The target is an archaeal non-specific serine/threonine protein kinase.

Target sequence: MKPKILAQGAEAIITQDQDKVIKLRTEKSYRLPELDQKIRRQRTKSESKLLTKAAEIIPVPKILKTNNTNSIEMQHIPGLRLSEHLDTLENKNKIAKTIGTQIAKLHNADIIHGDLTTSNMILSEDHQERIDNNQTTSSTSRASSDIHSASEARSEITEPKAREISPQKLFFIDFGLAFIHKHAEHKAVDLHLIKQALEAKHTIYSEELFAALLKAYTKEANNAEEILKRLEQVEKRGRYKQAY

Starting minibinder sequence: MNPEKEKELEELAIEVKKEIIIKFGTSPDEDDEMEYMKERHKKLVEEKPEFANARPYYFFRRFYKDL

Every structure and binding outcome here is predicted by computation, and none is measured in an experiment.

What happens when the binder's Glu46 is swapped to Leu, Asn53 to His and Tyr57 to Asn?

The variant ranks worse, so the starting sequence remains the working design. There, loop residue Asn53 hydrogen-bonds to target Gln196, Tyr57 in helix 3 rests against target Val189, and Glu46 has no lasting contact. The variant cannot be placed reliably, so its contacts are unknown, but a small polar Asn57 probably covers the valine less well.

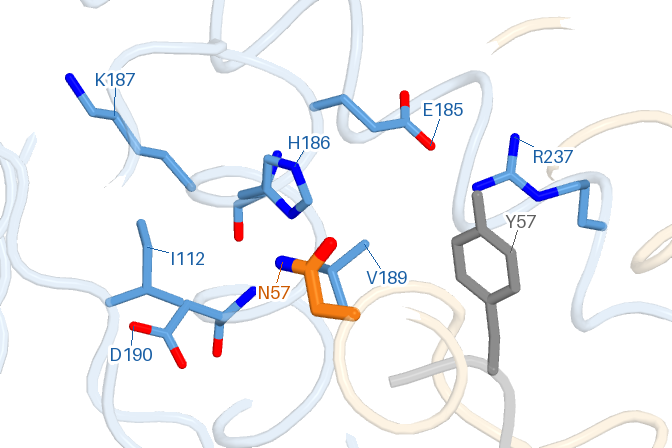
Tyr57 to Asn, overlaid on the earlier pose, with the old side chain gray, the new one orange and target residues, including His186 and Val189, blue. These views use one predicted model apiece and draw its polar contacts as dashes; the discussion ignores those that don't recur across predictions.

How does the binder fare with Lys38 to Tyr, Arg61 to His and Asp66 to Asn?

Predicted affinity decreases, and the swaps are dropped. In helix 3, Arg61 hydrogen-bonds to target His186, while Asp66 touches target Ile39 and forms a salt bridge with target Arg43. The shorter histidine may not reach its partner, though no dependable pose confirms this. Any relief from removing binder Lys38's charge near target Arg230 and Arg237 appears outweighed.

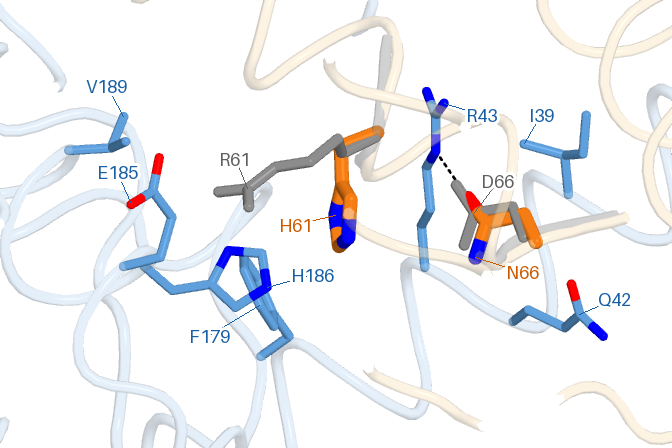
Asp66 to Asn and Arg61 to His, with target Ile39, Arg43, Phe179 and His186.

What comes of Lys7 to Trp, Glu30 to Tyr and Tyr58 to Phe, one swap in each helix?

This is a far poorer predicted binder, with no trustworthy pose. Originally Lys7 lies against target Tyr30, and Glu30 hydrogen-bonds to target His181. Tyr58 nestles among the target's Ile112, Gly114, Phe179, Val189 and Leu193 and hydrogen-bonds to its Leu177 backbone. Phenylalanine keeps the ring but lacks the hydroxyl, a plausible cost that cannot be separated from the other swaps.

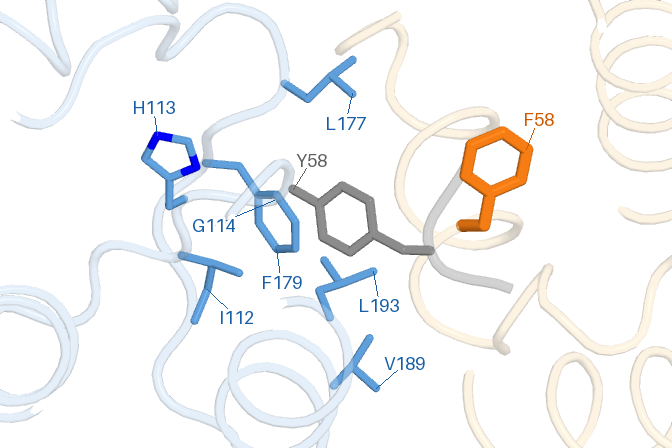
Tyr58 to Phe, overlaid on the earlier pose, among target Ile112, Leu177, Phe179 and Val189.

Where do Glu6 to Leu, Met34 to Leu and Phe63 to His leave the design?

It ranks far worse, and its placement is uncertain. Leucine cannot keep Glu6's salt bridge to target Lys28, and its branched shape may fit target His183 and Glu185 less well than flexible Met34 does. Histidine is also more polar than Phe63, so it may be a poorer neighbour for target Ile39.

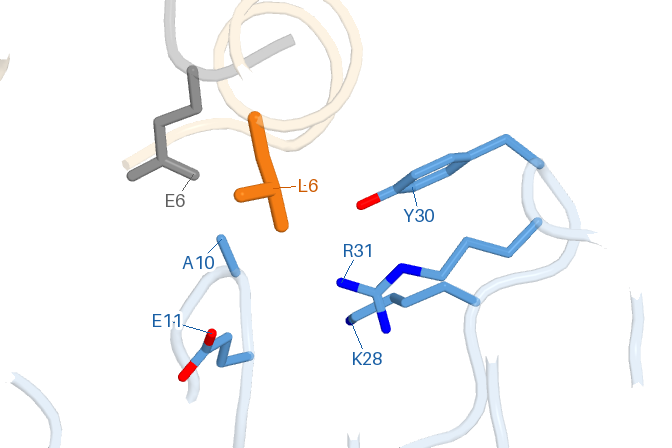
Glu6 to Leu, with target Lys28, Tyr30 and Arg31.

What is the effect of Glu6 to Lys, Glu30 to Leu and Arg55 to Gln?

Predicted affinity decreases sharply. In the working design, Arg55 of helix 3 pairs with target Asp115, and Glu6 with target Lys28. With no reliable new pose, the likely explanation comes from chemistry: glutamine lacks the charge that suits the aspartate, lysine would face another lysine, and Leu30 cannot hydrogen-bond through its side chain.

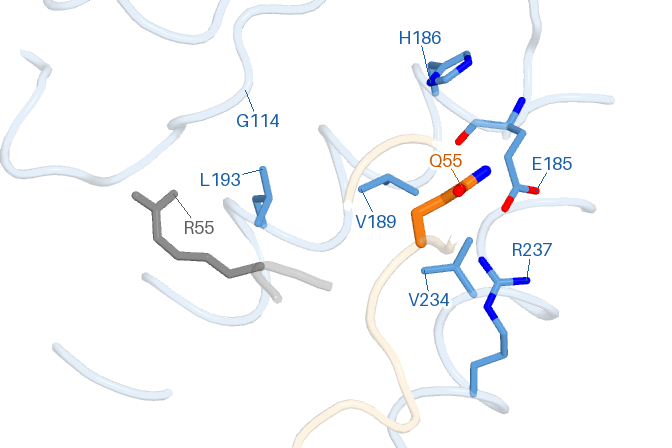
Arg55 to Gln, overlaid on the earlier pose, with target Gly114, Val189 and Leu193.

How do Ile14 to Tyr, Val45 to Leu and Phe63 to Tyr compare with the working design?

Together they rank far worse. Ile14 only grazes target Leu35, Val45 has no stable partner, and Phe63 leans on target Ile39. Every swap adds bulk, so crowding at the interface or within the binder is possible, but the variant's position is too uncertain to show it.

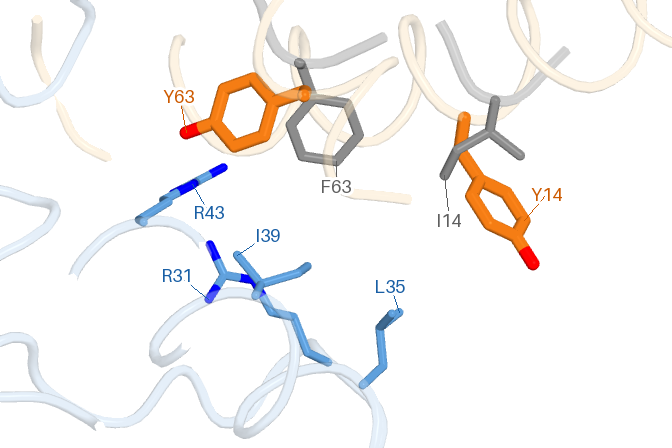
Phe63 to Tyr and Ile14 to Tyr, with target Arg31, Leu35, Ile39 and Arg43.

What if helix 2 takes Glu30 to Tyr, Lys38 to Arg and Glu46 to Lys?

The ranking is essentially unchanged, and the swaps are not kept. Tyr30 trades the hydrogen bond to target His181 for one to target His186, and lies against the target's His181 and His183. Arg38 meets target Tyr244 instead of target Glu185 and Arg237, while position 46 still has no steady partner. Elsewhere, Met34 and Asn53 lose packing, so gains and losses may cancel.

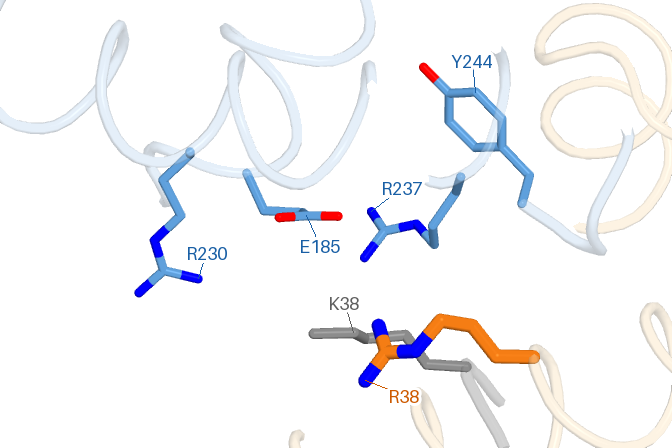
Lys38 to Arg, with target Glu185, Arg230, Arg237 and Tyr244.

What follows from Glu10 to Tyr, Met34 to Leu and Tyr57 to Leu?

The result is a poorer predicted binder whose contacts cannot be assigned. Glu10 in helix 1 normally touches and hydrogen-bonds to target Tyr30 and forms a salt bridge with target Arg31. Tyrosine cannot supply that negative charge, and the leucines may also disturb packing around the target's His183 and Val189.

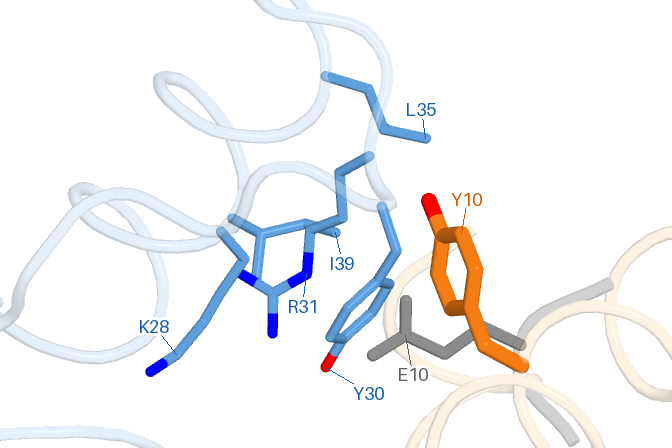
Glu10 to Tyr, with target Lys28, Tyr30 and Arg31.

How does a variant with Glu30 to Leu, Tyr58 to Leu and Asp66 to Ser rank?

It ranks far worse and finds no convincing pose. Leu58 remains hydrophobic but has neither the ring nor the hydroxyl that Tyr58 presents to target Phe179 and Leu177. Serine probably covers less of target Ile39 than Asp66 does, and Leu30 gives up the polar group facing target His181.

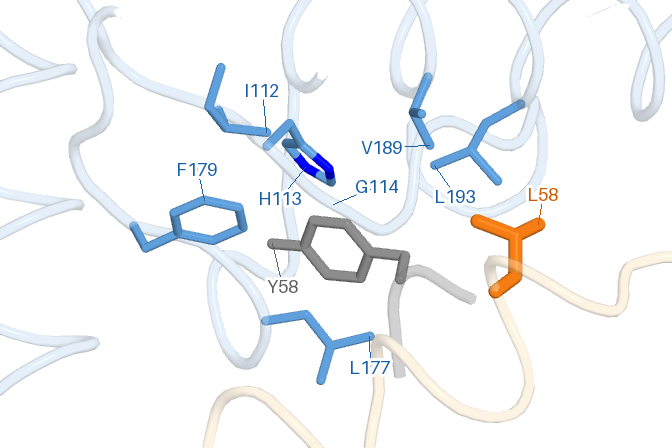
Tyr58 to Leu, among target Ile112, Leu177, Phe179 and Leu193.

What do Glu10 to Tyr, Asn53 to Leu and Tyr57 to Glu do together?

They bring a large decrease in predicted affinity, with the pose unresolved. The charge facing target Arg31 is again removed, leucine cannot reproduce Asn53's side-chain hydrogen bonding at target Gln196, and Glu57 would put a charge against nonpolar target Val189. Any of these mismatches could contribute.

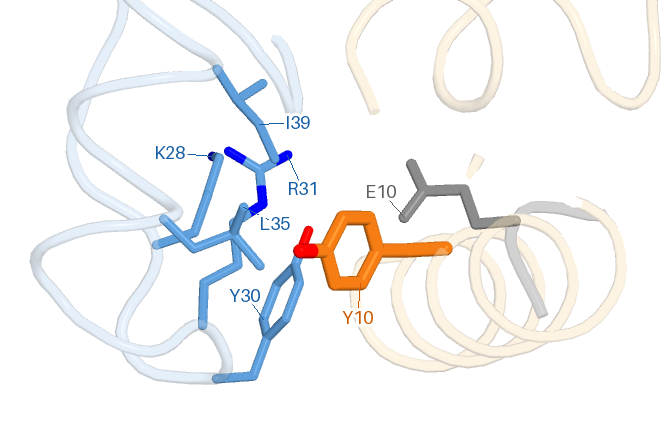
Glu10 to Tyr, with target Tyr30, Arg31 and Leu35.

And what about Glu6 to Arg, Glu30 to Asp and Asn53 to His?

This variant is a much poorer predicted binder, with no clear placement. Arg6 may repel target Lys28, while Asp30 keeps its charge but may fall short of target His181. His53 has now appeared in two poorer variants, hinting that asparagine better suits target Gln196, although neither isolates that swap.

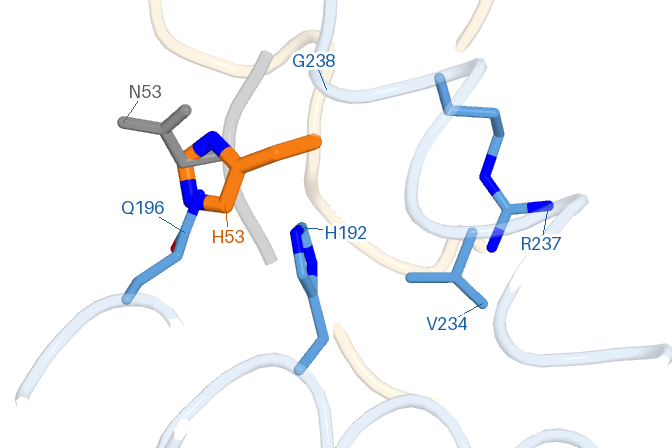
Asn53 to His, overlaid on the earlier pose, with target His192, Gln196 and Arg237.

How does the design respond to Glu30 to Leu, Tyr58 to His and Leu67 to Met?

Its ranking is far worse, and the new contacts are undetermined. Histidine is aromatic, but smaller and more polar than Tyr58, and may fill that largely hydrophobic pocket poorly. Losing Glu30's hydrogen bond or altering terminal Leu67's fit against target Leu35 could matter too.

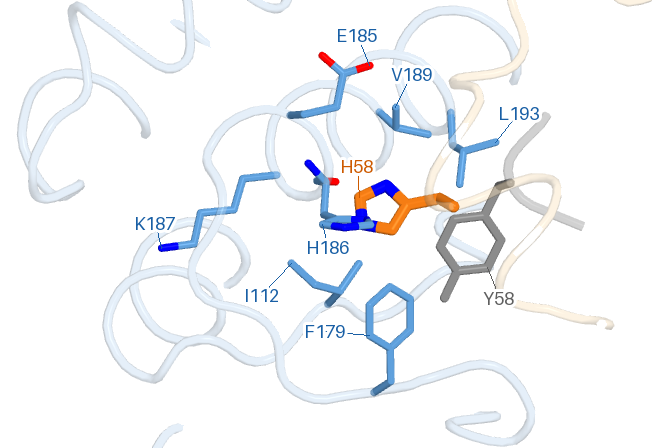
Tyr58 to His, overlaid on the earlier pose, with target Ile112, Phe179 and Val189.

What results from Lys7 to Glu, Asn53 to Glu and Asp66 to Ser?

Predicted affinity decreases greatly, and no pose is well supported. Glutamate offers target Tyr30 a shorter hydrocarbon stretch than Lys7 does, and at position 53 it changes both length and charge beside target Gln196. Small Ser66 may again leave target Ile39 poorly covered.

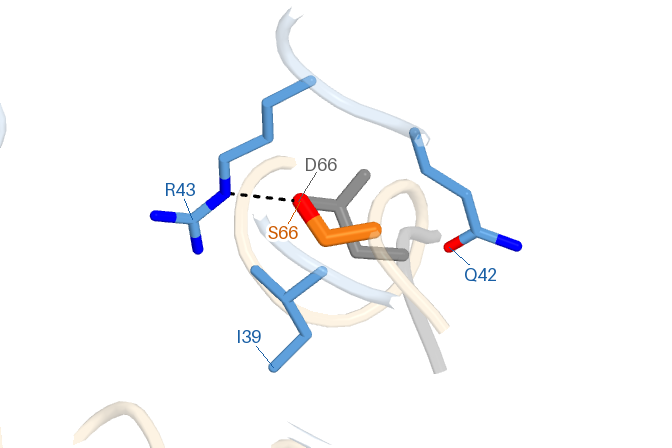
Asp66 to Ser, with target Ile39, Gln42 and Arg43.

Where does a variant carrying Glu10 to Gln, Glu30 to Ile and Arg55 to Asn stand?

It ranks far worse, so the working design is still the starting sequence. The new amides can hydrogen-bond but cannot form the salt bridges to target Arg31 and Asp115, and isoleucine offers target His181 no polar group. Lost charge pairing is a reasonable suspect, though there is no reliable pose to check.

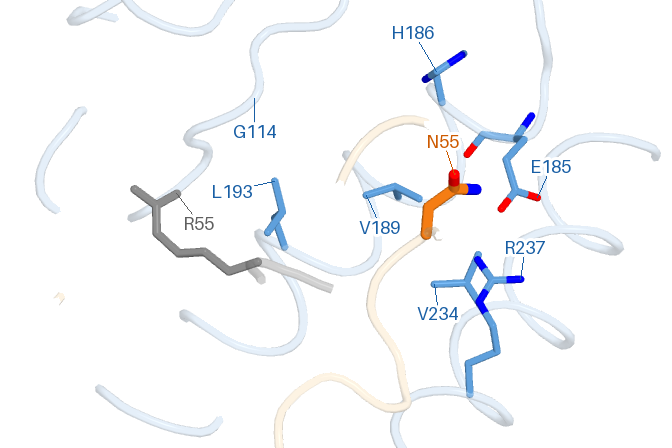
Arg55 to Asn, overlaid on the earlier pose, with target Gly114, Val189 and Leu193.

What happens with Lys38 to Phe, Arg62 to Gln and Asp66 to Ile?

Predicted affinity increases, and all three swaps enter the working design. Binder Lys38 sits near target Arg230 and Arg237, and Arg62 near target Arg43, so neutral replacements plausibly relieve repulsion. Phe38 now rests on target Arg237. Gln62 hydrogen-bonds to the target's Arg43 and Gly176 backbone, giving up the bond to its Leu177 backbone and the contact with its Phe179. Ile66 forfeits the salt bridge but fits against the target's Lys38, Ile39 and Gln42, with a backbone hydrogen bond to that lysine.

The pose also shifts: Pro3 reaches target Ala10 and Met34 meets target His186, while Glu6 loses its salt bridge and Ala54 leaves target His192. No single swap can take the credit.

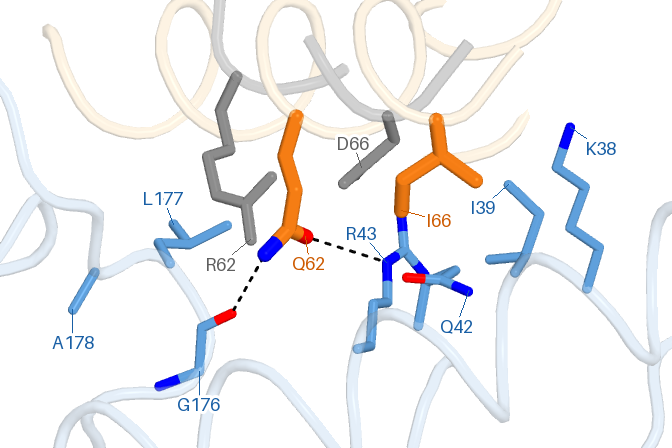
Arg62 to Gln and Asp66 to Ile, with target Lys38, Ile39, Gln42, Arg43, Gly176 and Leu177.

How does this working design fare with Phe38 to Asp, Pro56 to Val and Phe59 to Tyr?

The variant ranks better, and its swaps are carried forward. Asp38 replaces the contact with target Arg237 by a salt bridge to target Arg239, matching an acid to a basic stretch. Tyr59 retains the ring's packing against target Arg43 and Leu177 and adds a hydrogen bond to that arginine. Binder His41 also engages target Arg239 and Tyr240, while Met34 leaves target His186. The new polar contacts may explain the gain, but the swaps are not tested separately. Val56, like the proline, has no persistent target contact to reveal its role.

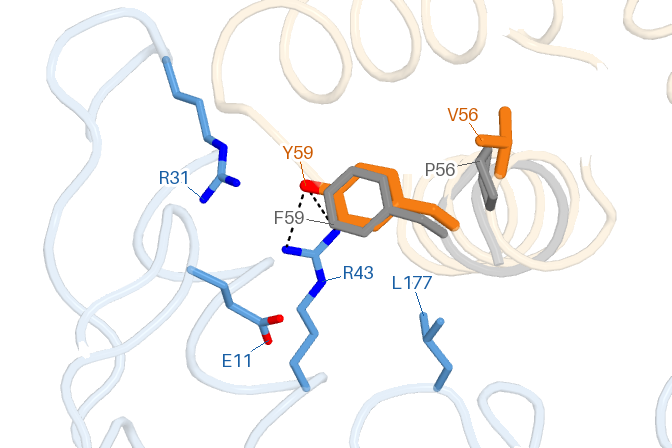
Phe59 to Tyr and Pro56 to Val, with target Glu11, Arg31, Arg43 and Leu177.

This last variant is the best overall, ranking far better than the start, with a confidently predicted interface. It carries Lys38 to Asp, Pro56 to Val, Phe59 to Tyr, Arg62 to Gln and Asp66 to Ile.

Final sequence: MNPEKEKELEELAIEVKKEIIIKFGTSPDEDDEMEYMDERHKKLVEEKPEFANARVYYYFRQFYKIL

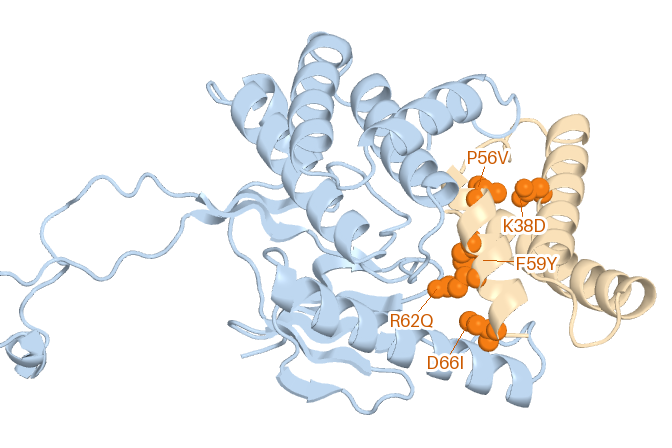
The whole final complex, with the target pale blue, the binder pale orange and side chains that differ from the start as orange spheres.

For this target, the predictions favor an interface centred on binder helix 3. Tyr58 sits against the target's Gly114, Phe179 and Val189, now hydrogen-bonding to its His186, and positive Arg55 pairs with target Asp115. Neutral hydrogen-bonding side chains at 59 and 62 suit target Arg43, while hydrophobic ones at 63, 66 and 67 cover target Ile39 and Leu35. Around that core, the models favor acids at 10 and 38 for target Arg31 and Arg239, a hydrogen-bonding residue with enough reach at 30, and Asn53 for target Gln196 and the nearby C-terminal tail.

They disfavor positive charge facing the target's arginines, replacing Tyr58, neutralizing Glu10 or Arg55, and changing Asn53, Tyr57 or Phe63 in the ways tried. Because every variant combines several swaps, each of these preferences remains an inference.